# Designing a minibinder against Immunity protein 63

A tryptophan in a loop offers its broad aromatic ring to a binder at this site on Immunity protein 63 of a polymorphic toxin system. The structures and binding outcomes described here all come from computation, not from measurement.

The target sequence, possibly one domain of the protein: MTFITFSLNQFNLPAYQVKDARYTTLGVWLITDISRQFLVCLDGLAMIDDVAAGRAPFEEWSSDKFEVEFTQQGVLLQNQWLEHQRGEYTVDEVRDALESYWRYLVSLPERELIREYRPDLPEWQAALLRWEEKWGLTHPYRGRLF

The starting 76-residue minibinder: RRRSRRFRRYLEALMDIIDNAKSKEELKRKAKELIQDISNSDDDDDDDDDDDIDDIISFVILVLDDYGFEDVLAAL

The predicted pose of the binder on its target:
Amino acid sequence: MTFITFSLNQFNLPAYQVKDARYTTLGVWLITDISRQFLVCLDGLAMIDDVAAGRAPFEEWSSDKFEVEFTQQGVLLQNQWLEHQRGEYTVDEVRDALESYWRYLVSLPERELIREYRPDLPEWQAALLRWEEKWGLTHPYRGRLF
Amino acid sequence: RRRSRRFRRYLEALMDIIDNAKSKEELKRKAKELIQDISNSDDDDDDDDDDDIDDIISFVILVLDDYGFEDVLAAL
Repeated sequence: MTFITFSLNQFNLPAYQVKDARYTTLGVWLITDISRQFLVCLDGLAMIDDVAAGRAPFEEWSSDKFEVEFTQQGVLLQNQWLEHQRGEYTVDEVRDALESYWRYLVSLPERELIREYRPDLPEWQAALLRWEEKWGLTHPYRGRLF
Repeated sequence: RRRSRRFRRYLEALMDIIDNAKSKEELKRKAKELIQDISNSDDDDDDDDDDDIDDIISFVILVLDDYGFEDVLAAL
């Protein structure tokens, strides 16, 4: 399932490639709203797991860039700055894209950031612990994707 | 997610430039000035794990690209 692939742009930030233009809005959402923020990617993974299991998402997606609605019938994306960038995707499509994006982000060399929370750990792992502390939840992808 | 007054101010400024520029040359100049202003922001008041300046610039470029402003992008 490789309908979206990723690379780095000229600013060392994620960029996406799609063969089917219907996935443009999904790609833009991943590279801009999530970008290289593991904590935000973990939010998406948990929300998609919730709706895949027939539950409501544990939290609403809140962003200055996109309006996002996670439901059991699928995920609705609306770019708040580009009205024509709107997409409706199946739960499976969004789950596969988020898992692929997580793997892509983990594959990148670690950034030189000064971090206060658990600087002894890889960035993704510190983000996981921070996420679980923030929400008081065990992340559903433990033992599955990480 | 993150809500940032800085991000909103710059994106609103970008949309104003796009809506009101009277020529391609004015659009190029103002877009370049905007990106320069973003790049020169010394007050990094976004306390997240990422470099928010690069994220804002990347989003600005994405908007310009979506509008098909090839000459503007080439001038950057």

The binder initially meets the target in three places. Its N-terminal loop runs along target S62 and D64. From its first helix, F7, L11, E12 and M15 gather around the tryptophan, target W81. Its third helix reaches from target F11 and L13, past V28 and T32, to L82, H84 and Q85. Each design below makes several binder substitutions in the best design so far and is compared with it.

Design 1. R1A, F7Q and E12Q together are predicted to impair binding severely. Binder R1 had rested against target S62, while F7 and E12 lay against target W81, with F7 also reaching D64 and K65. The variant has no reliable pose. Trading an aromatic ring for a polar amide beside the tryptophan is a plausible cause, though the substitutions cannot be separated.

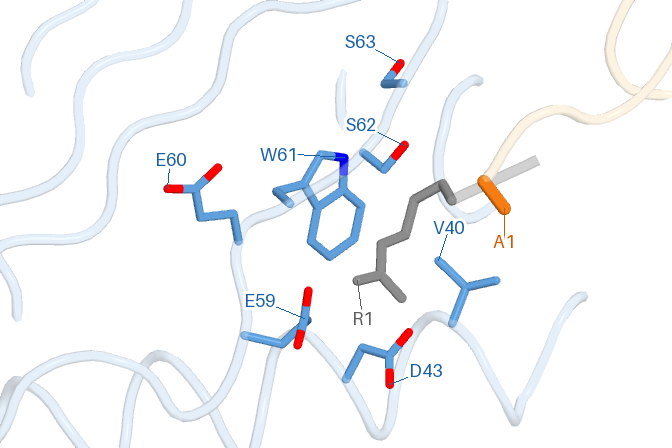
R1A near target E59, W61 and S62, with the old side chain in gray, the new one in orange and target residues in blue. The close-ups each come from a single predicted structure, whose polar contacts are dashed; the text goes by what most predictions agree on, which may be fewer bonds.

Design 2. With R2K, R3N and F59Q, the binder comes out far behind in the prediction. In the N-terminal loop, R2 only grazed the target, but R3 hydrogen-bonded to target S62 and formed a salt bridge with D64. F59, in the third helix, lay against target T32, K65 and W81. No dependable pose emerges, perhaps because both a charge pair and a large nonpolar surface are gone.

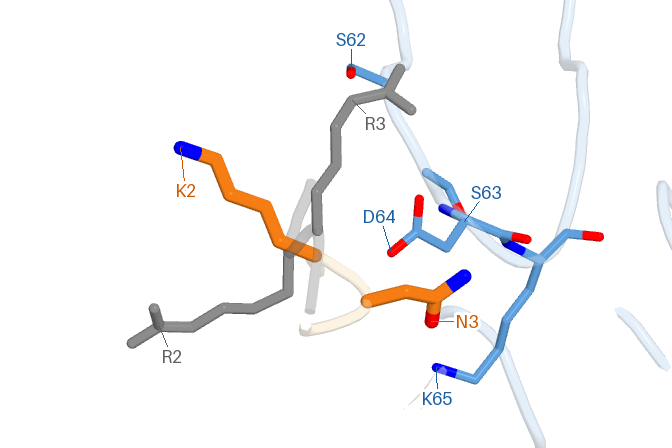
R2K and R3N, overlaid on the earlier pose, beside target S62, S63, D64 and K65.

Design 3. R3H, D49S, D50V and V63I leave predicted binding about the same. Binder H3 gives up the salt bridge but hydrogen-bonds to target S62 and D64, which may compensate. In the third helix, I63 meets target L82 as valine did, and positions 49 and 50 still make no lasting contact. The starting design stays.

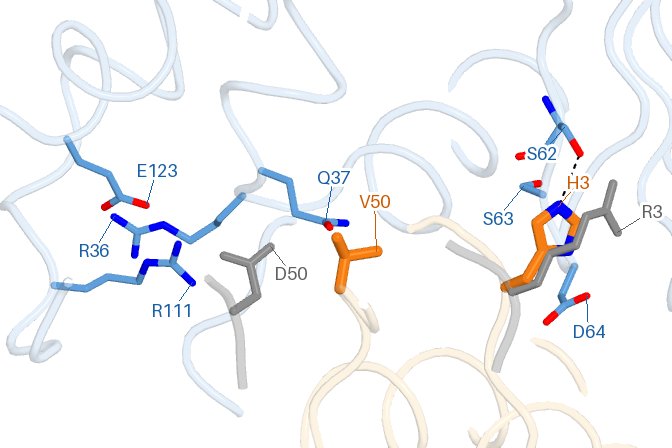
R3H and D50V, with target S62, D64, R36 and R111 among the residues drawn.

Design 4. The combination of E12I, V63W and D66Y is computed to be strongly unfavorable. Binder E12 had touched target W81, V63 and D66 had flanked target L82, and D66 had hydrogen-bonded to target H84 and Q85. The variant cannot be placed with confidence. Two large rings on neighboring turns of the third helix may crowd this target loop.

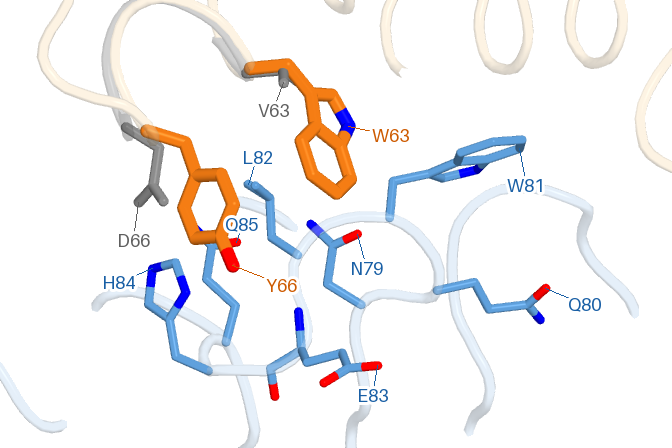
D66Y and V63W, overlaid on the earlier pose, near target W81, L82, H84 and Q85.

Design 5. D50S, I57M and D66G, all in the third helix, come out far behind in the prediction. The pose is again uncertain. Of these positions only binder D66 had steady contacts, so suspicion falls there: glycine has no carboxylate to offer target H84 and Q85, and it tends to weaken helices.

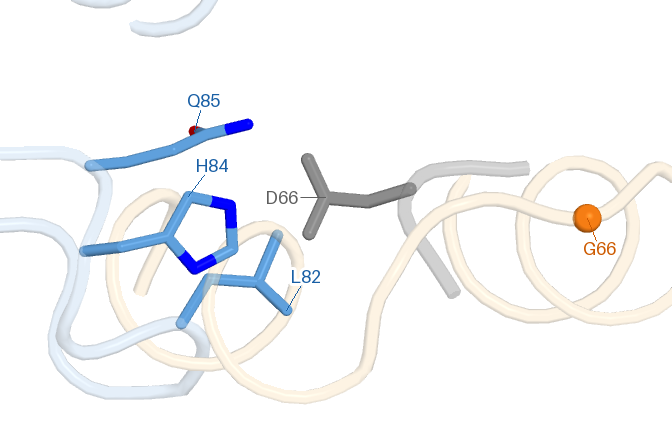
D66G, overlaid on the earlier pose, beside target L82, H84 and Q85.

Design 6. R1H, R2Y, R3H and D51N are predicted to improve binding. Where binder R2 made only glancing contact, Y2 lays its ring against target V40, W61 and S63, hydrogen-bonds to D43, and pairs its backbone with those of S62 and D64. Binder H1 reaches target E59, H3 bonds to target S62 and D64, and N51 skims target R111 and L113. The tyrosine looks like the main contributor, although it is not tested alone. All four are carried forward into the new best design so far.

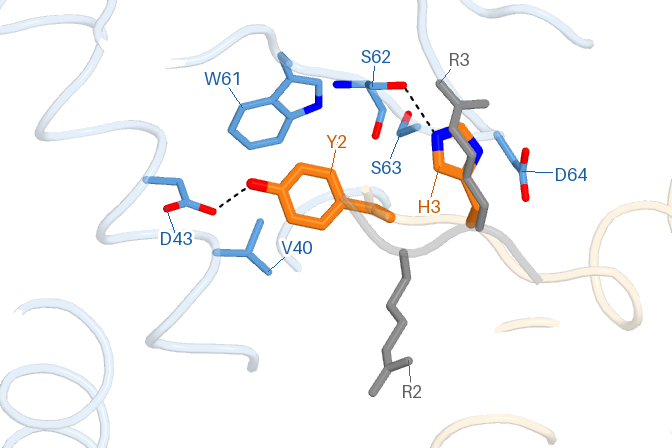
R2Y and R3H alongside target V40, D43, W61, S62, S63 and D64.

Design 7. Adding L11M, M15F and S58T makes little difference to the prediction. In the first helix, M11 and F15 still lie against target W81, suggesting some freedom among nonpolar side chains there. In the third, T58 loses the serine's hydrogen bond to target N9 and only brushes L13, I31 and T32. None is kept.

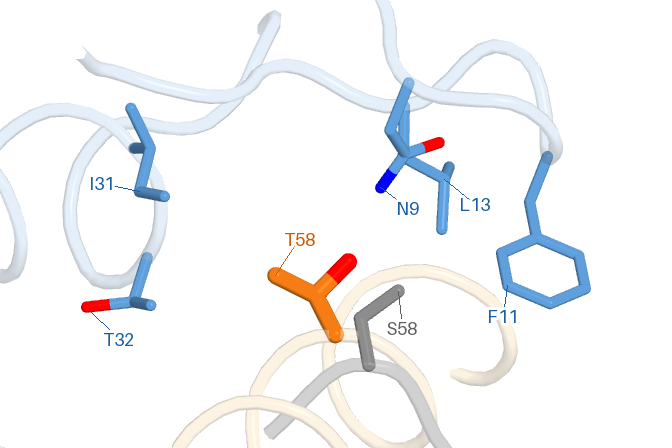
S58T among target N9, F11, L13, I31 and T32.

Design 8. D55G, I57L and D66E are computed to be roughly neutral. Binder E66 preserves the hydrogen bonds to target H84 and Q85, as might be expected from another carboxylate. Position 55 touches the target lightly before and after, while position 57 exchanges contact with target F11 for a slight touch on L13. The best design so far is unchanged.

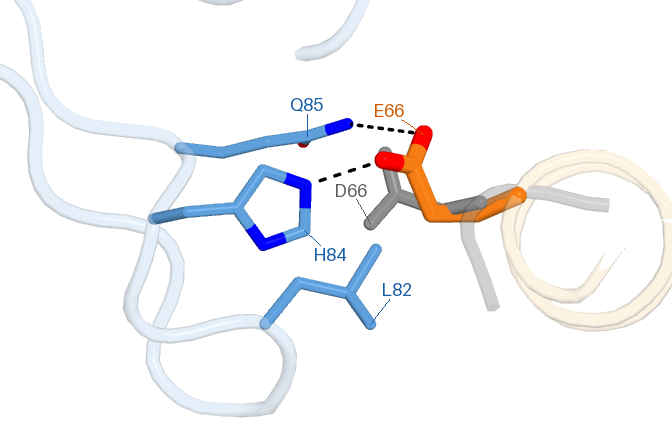
D66E beside target L82, H84 and Q85.

Design 9. With D47I, D55G and L73I, the binder comes out ahead in the prediction. In the fourth helix, I73 reaches target F11, where leucine had no steady contact. Binder L76 joins it, I57 settles against target L13, and F59 adds target N79. Binder I47 makes no lasting contact, and G55 only grazes the target. Fuller burial of the nonpolar F11 and L13 patch may explain the gain. All three substitutions are kept.

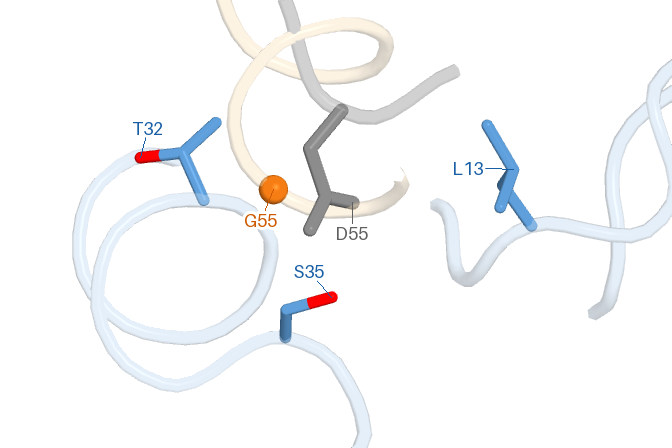
D55G near target L13, T32 and S35.

Design 10. L11Y, F59N and V63Y are predicted to impair binding heavily. Binder L11 and F59 had both met target W81, and V63 had met target L82. No trustworthy pose remains. As in designs 2 and 4, a polar amide at 59 or a large ring at 63 accompanies the loss, and either could be responsible.

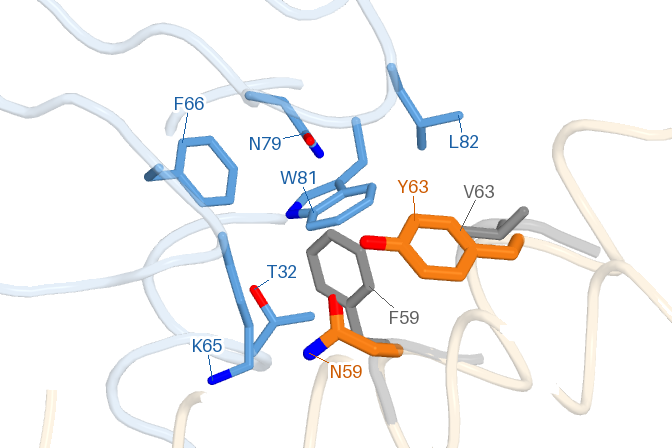
F59N and V63Y with target T32, K65, N79, W81 and L82.

Design 11. The set D49E, D52W and F59G is computed to be highly unfavorable. Binder G59 retains only a trace of the phenylalanine's contact with target T32 and W81, and W52 gives up a salt bridge to target K65. The pose shifts, and binder Y2 loses target V40 and D43. A new salt bridge from binder E49 to target R130 apparently cannot offset these losses.

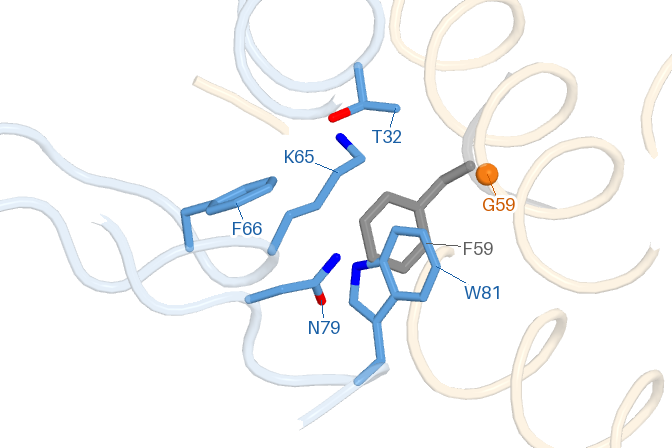
F59G among target T32, K65, F66, N79 and W81.

Design 12. Y2F, H3E, D50R and I73F come out behind in the prediction. Binder F2 lacks the hydroxyl that could bond to target D43 and has no steady contact at all. E3 hardly meets target D64, whose like charge may repel it. Binder R50 trades a salt bridge with target R130 for contact with L113, and F73 stays against target F11. The release of the N-terminal loop is the likeliest cost.

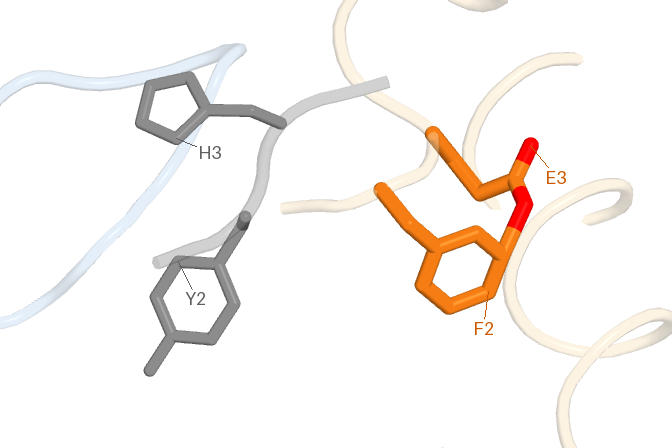
Y2F and H3E, with the old binder overlaid on the new pose and no target residue near enough to draw.

Design 13. S4G, S58M and D66Y are predicted to impair binding greatly. Binder G4 loses the backbone hydrogen bond to target D64, and Y2 lets go of target V40 and D43, possibly because glycine loosens the loop. Binder Y66 keeps a hydrogen bond to target H84 but not Q85. M58 makes firmer contact with target L13 than serine did, without rescuing the design.

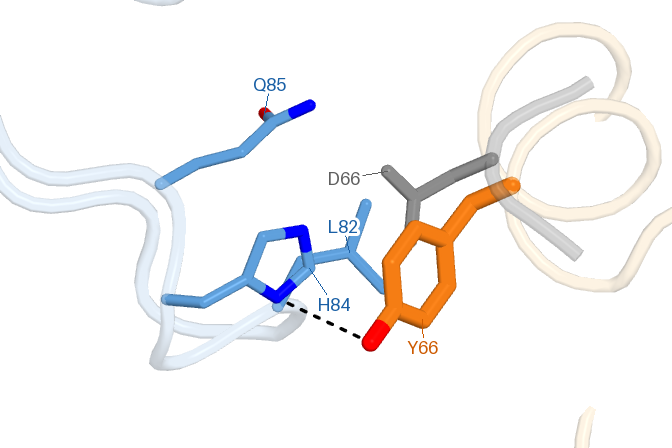
D66Y beside target L82, H84 and Q85.

Design 14. D49E, D52Q, D54E and F59Y, all in the third helix, fall far behind in the prediction. Binder Y59 keeps the phenylalanine's partners and adds a hydrogen bond to target N79, E54 retains the salt bridge to target R111, and E49 grazes target R130. Binder Q52 swaps the salt bridge with target K65 for a hydrogen bond to Q37, while H3 and R8 lose bonds to target D64. These changes do not readily explain so large a drop.

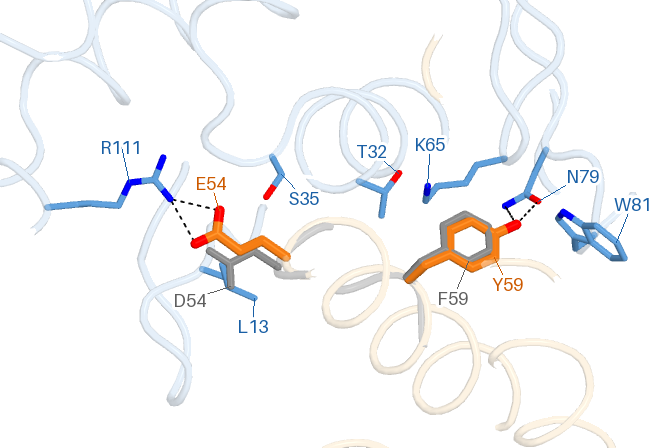
F59Y and D54E with target L13, T32, K65, N79, W81 and R111.

Design 15. Together, E12P, N51Y and L76Q are computed to be unfavorable. Binder P12 still touches target W81, but proline probably distorts the first helix. Polar Q76, at the C-terminus, loses most of the leucine's contact with target F11. Binder Y51 finds no steady partner, where asparagine had skimmed target Q37.

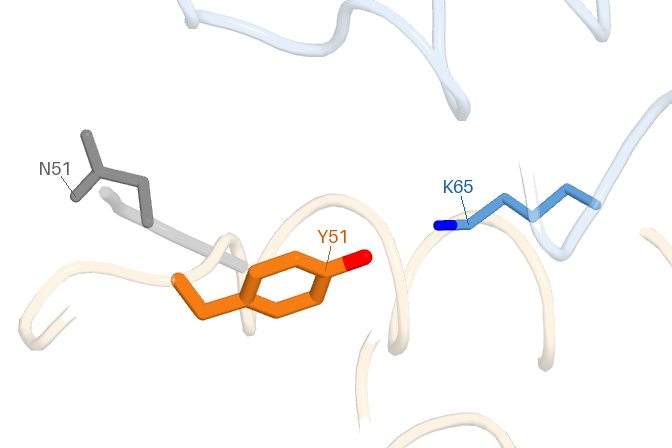
N51Y near target K65, with the old binder overlaid on the new pose.

Design 16. R8V, N51H and I57Y are predicted to impair binding sharply. Binder R8, in the first helix, had formed a salt bridge with target D64, I57 had rested against target L13, and N51 had been marginal. The variant has no credible pose, so it remains unclear whether the lost charge or the added bulk matters more.

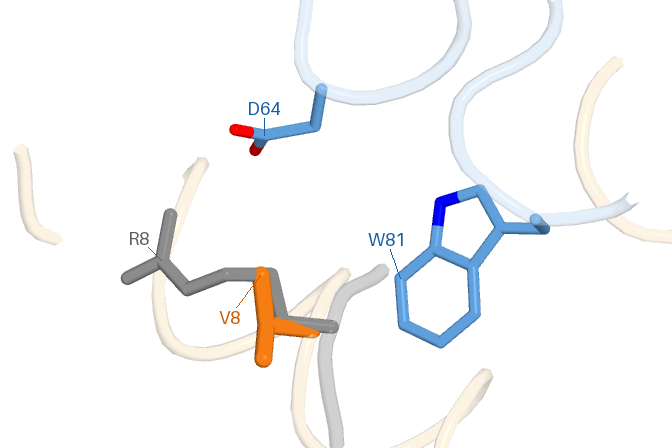
R8V, overlaid on the earlier pose, near target D64 and W81.

Design 17. D50L, S58T and L62V come out ahead in the prediction. Binder L50 exchanges the salt bridge with target R130 for nonpolar contact with L113, and I47 now meets target L113 and R115. Binder T58 sits against target I31 and T32, while the smaller V62 keeps target V28 but leaves L82. Since S58T was also part of the neutral design 7, its fit may depend on its neighbors. The gain comes despite binder R8 losing its salt bridge to target D64, and all three are carried forward.

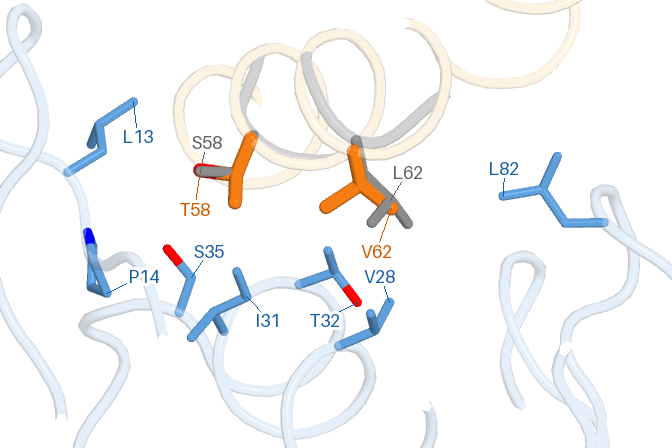
L62V and S58T near target L13, V28, I31, T32 and L82.

Design 18. With M15F, D42E and F59M, predicted binding is essentially unchanged. Binder M59 holds target T32 and K65 but loses N79 and W81, while F15 meets W81 more fully than methionine did and may compensate. E42, in a loop, stays clear of the target. None is adopted.

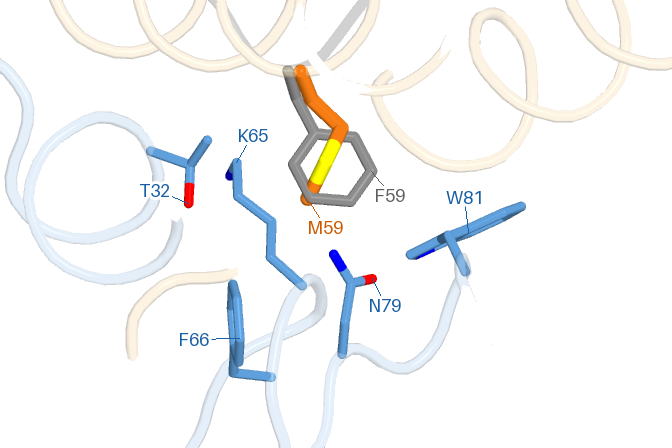
F59M among target T32, K65, F66, N79 and W81.

The best overall is design 17, which accumulates the substitutions of designs 6, 9 and 17. It comes out far ahead of the start in the prediction, with a confidently modelled interface.

Its sequence: HYHSRRFRRYLEALMDIIDNAKSKEELKRKAKELIQDISNSDDDDDIDDLNDIDGIITFVIVVLDDYGFEDVIAAL

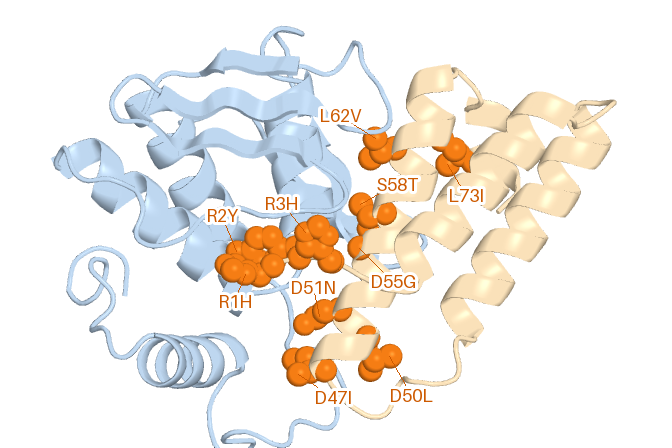
The final complex, with the target in pale blue, the binder in pale orange and side chains that differ from the start as orange spheres.

For this target, the predictions favor a binder whose N-terminal backbone pairs with target S62 to D64, with tyrosine at position 2 covering target V40 and W61 and bonding to D43. Around target W81 they favor phenylalanine at binder position 7, nonpolar side chains at 11 and 15, and phenylalanine at 59, where methionine is tolerated alongside F15. Beside target L82, H84 and Q85, they favor valine or isoleucine at binder position 63 and a carboxylate at 66.

The modelled interface extends through aliphatic side chains: binder 57, 61, 73 and 76 on target F11 and L13, binder 62 on target V28, and binder 47 and 50 on target L113. Binder T58 fits against target I31 and T32, and binder D54 pairs with target R111. Because substitutions came in groups, individual preferences remain inferences, but the predictions argue against polar residues or glycine at binder position 59, large rings at 63, tyrosine or glycine at 66, proline in the first helix, and changes that detach the N-terminal loop.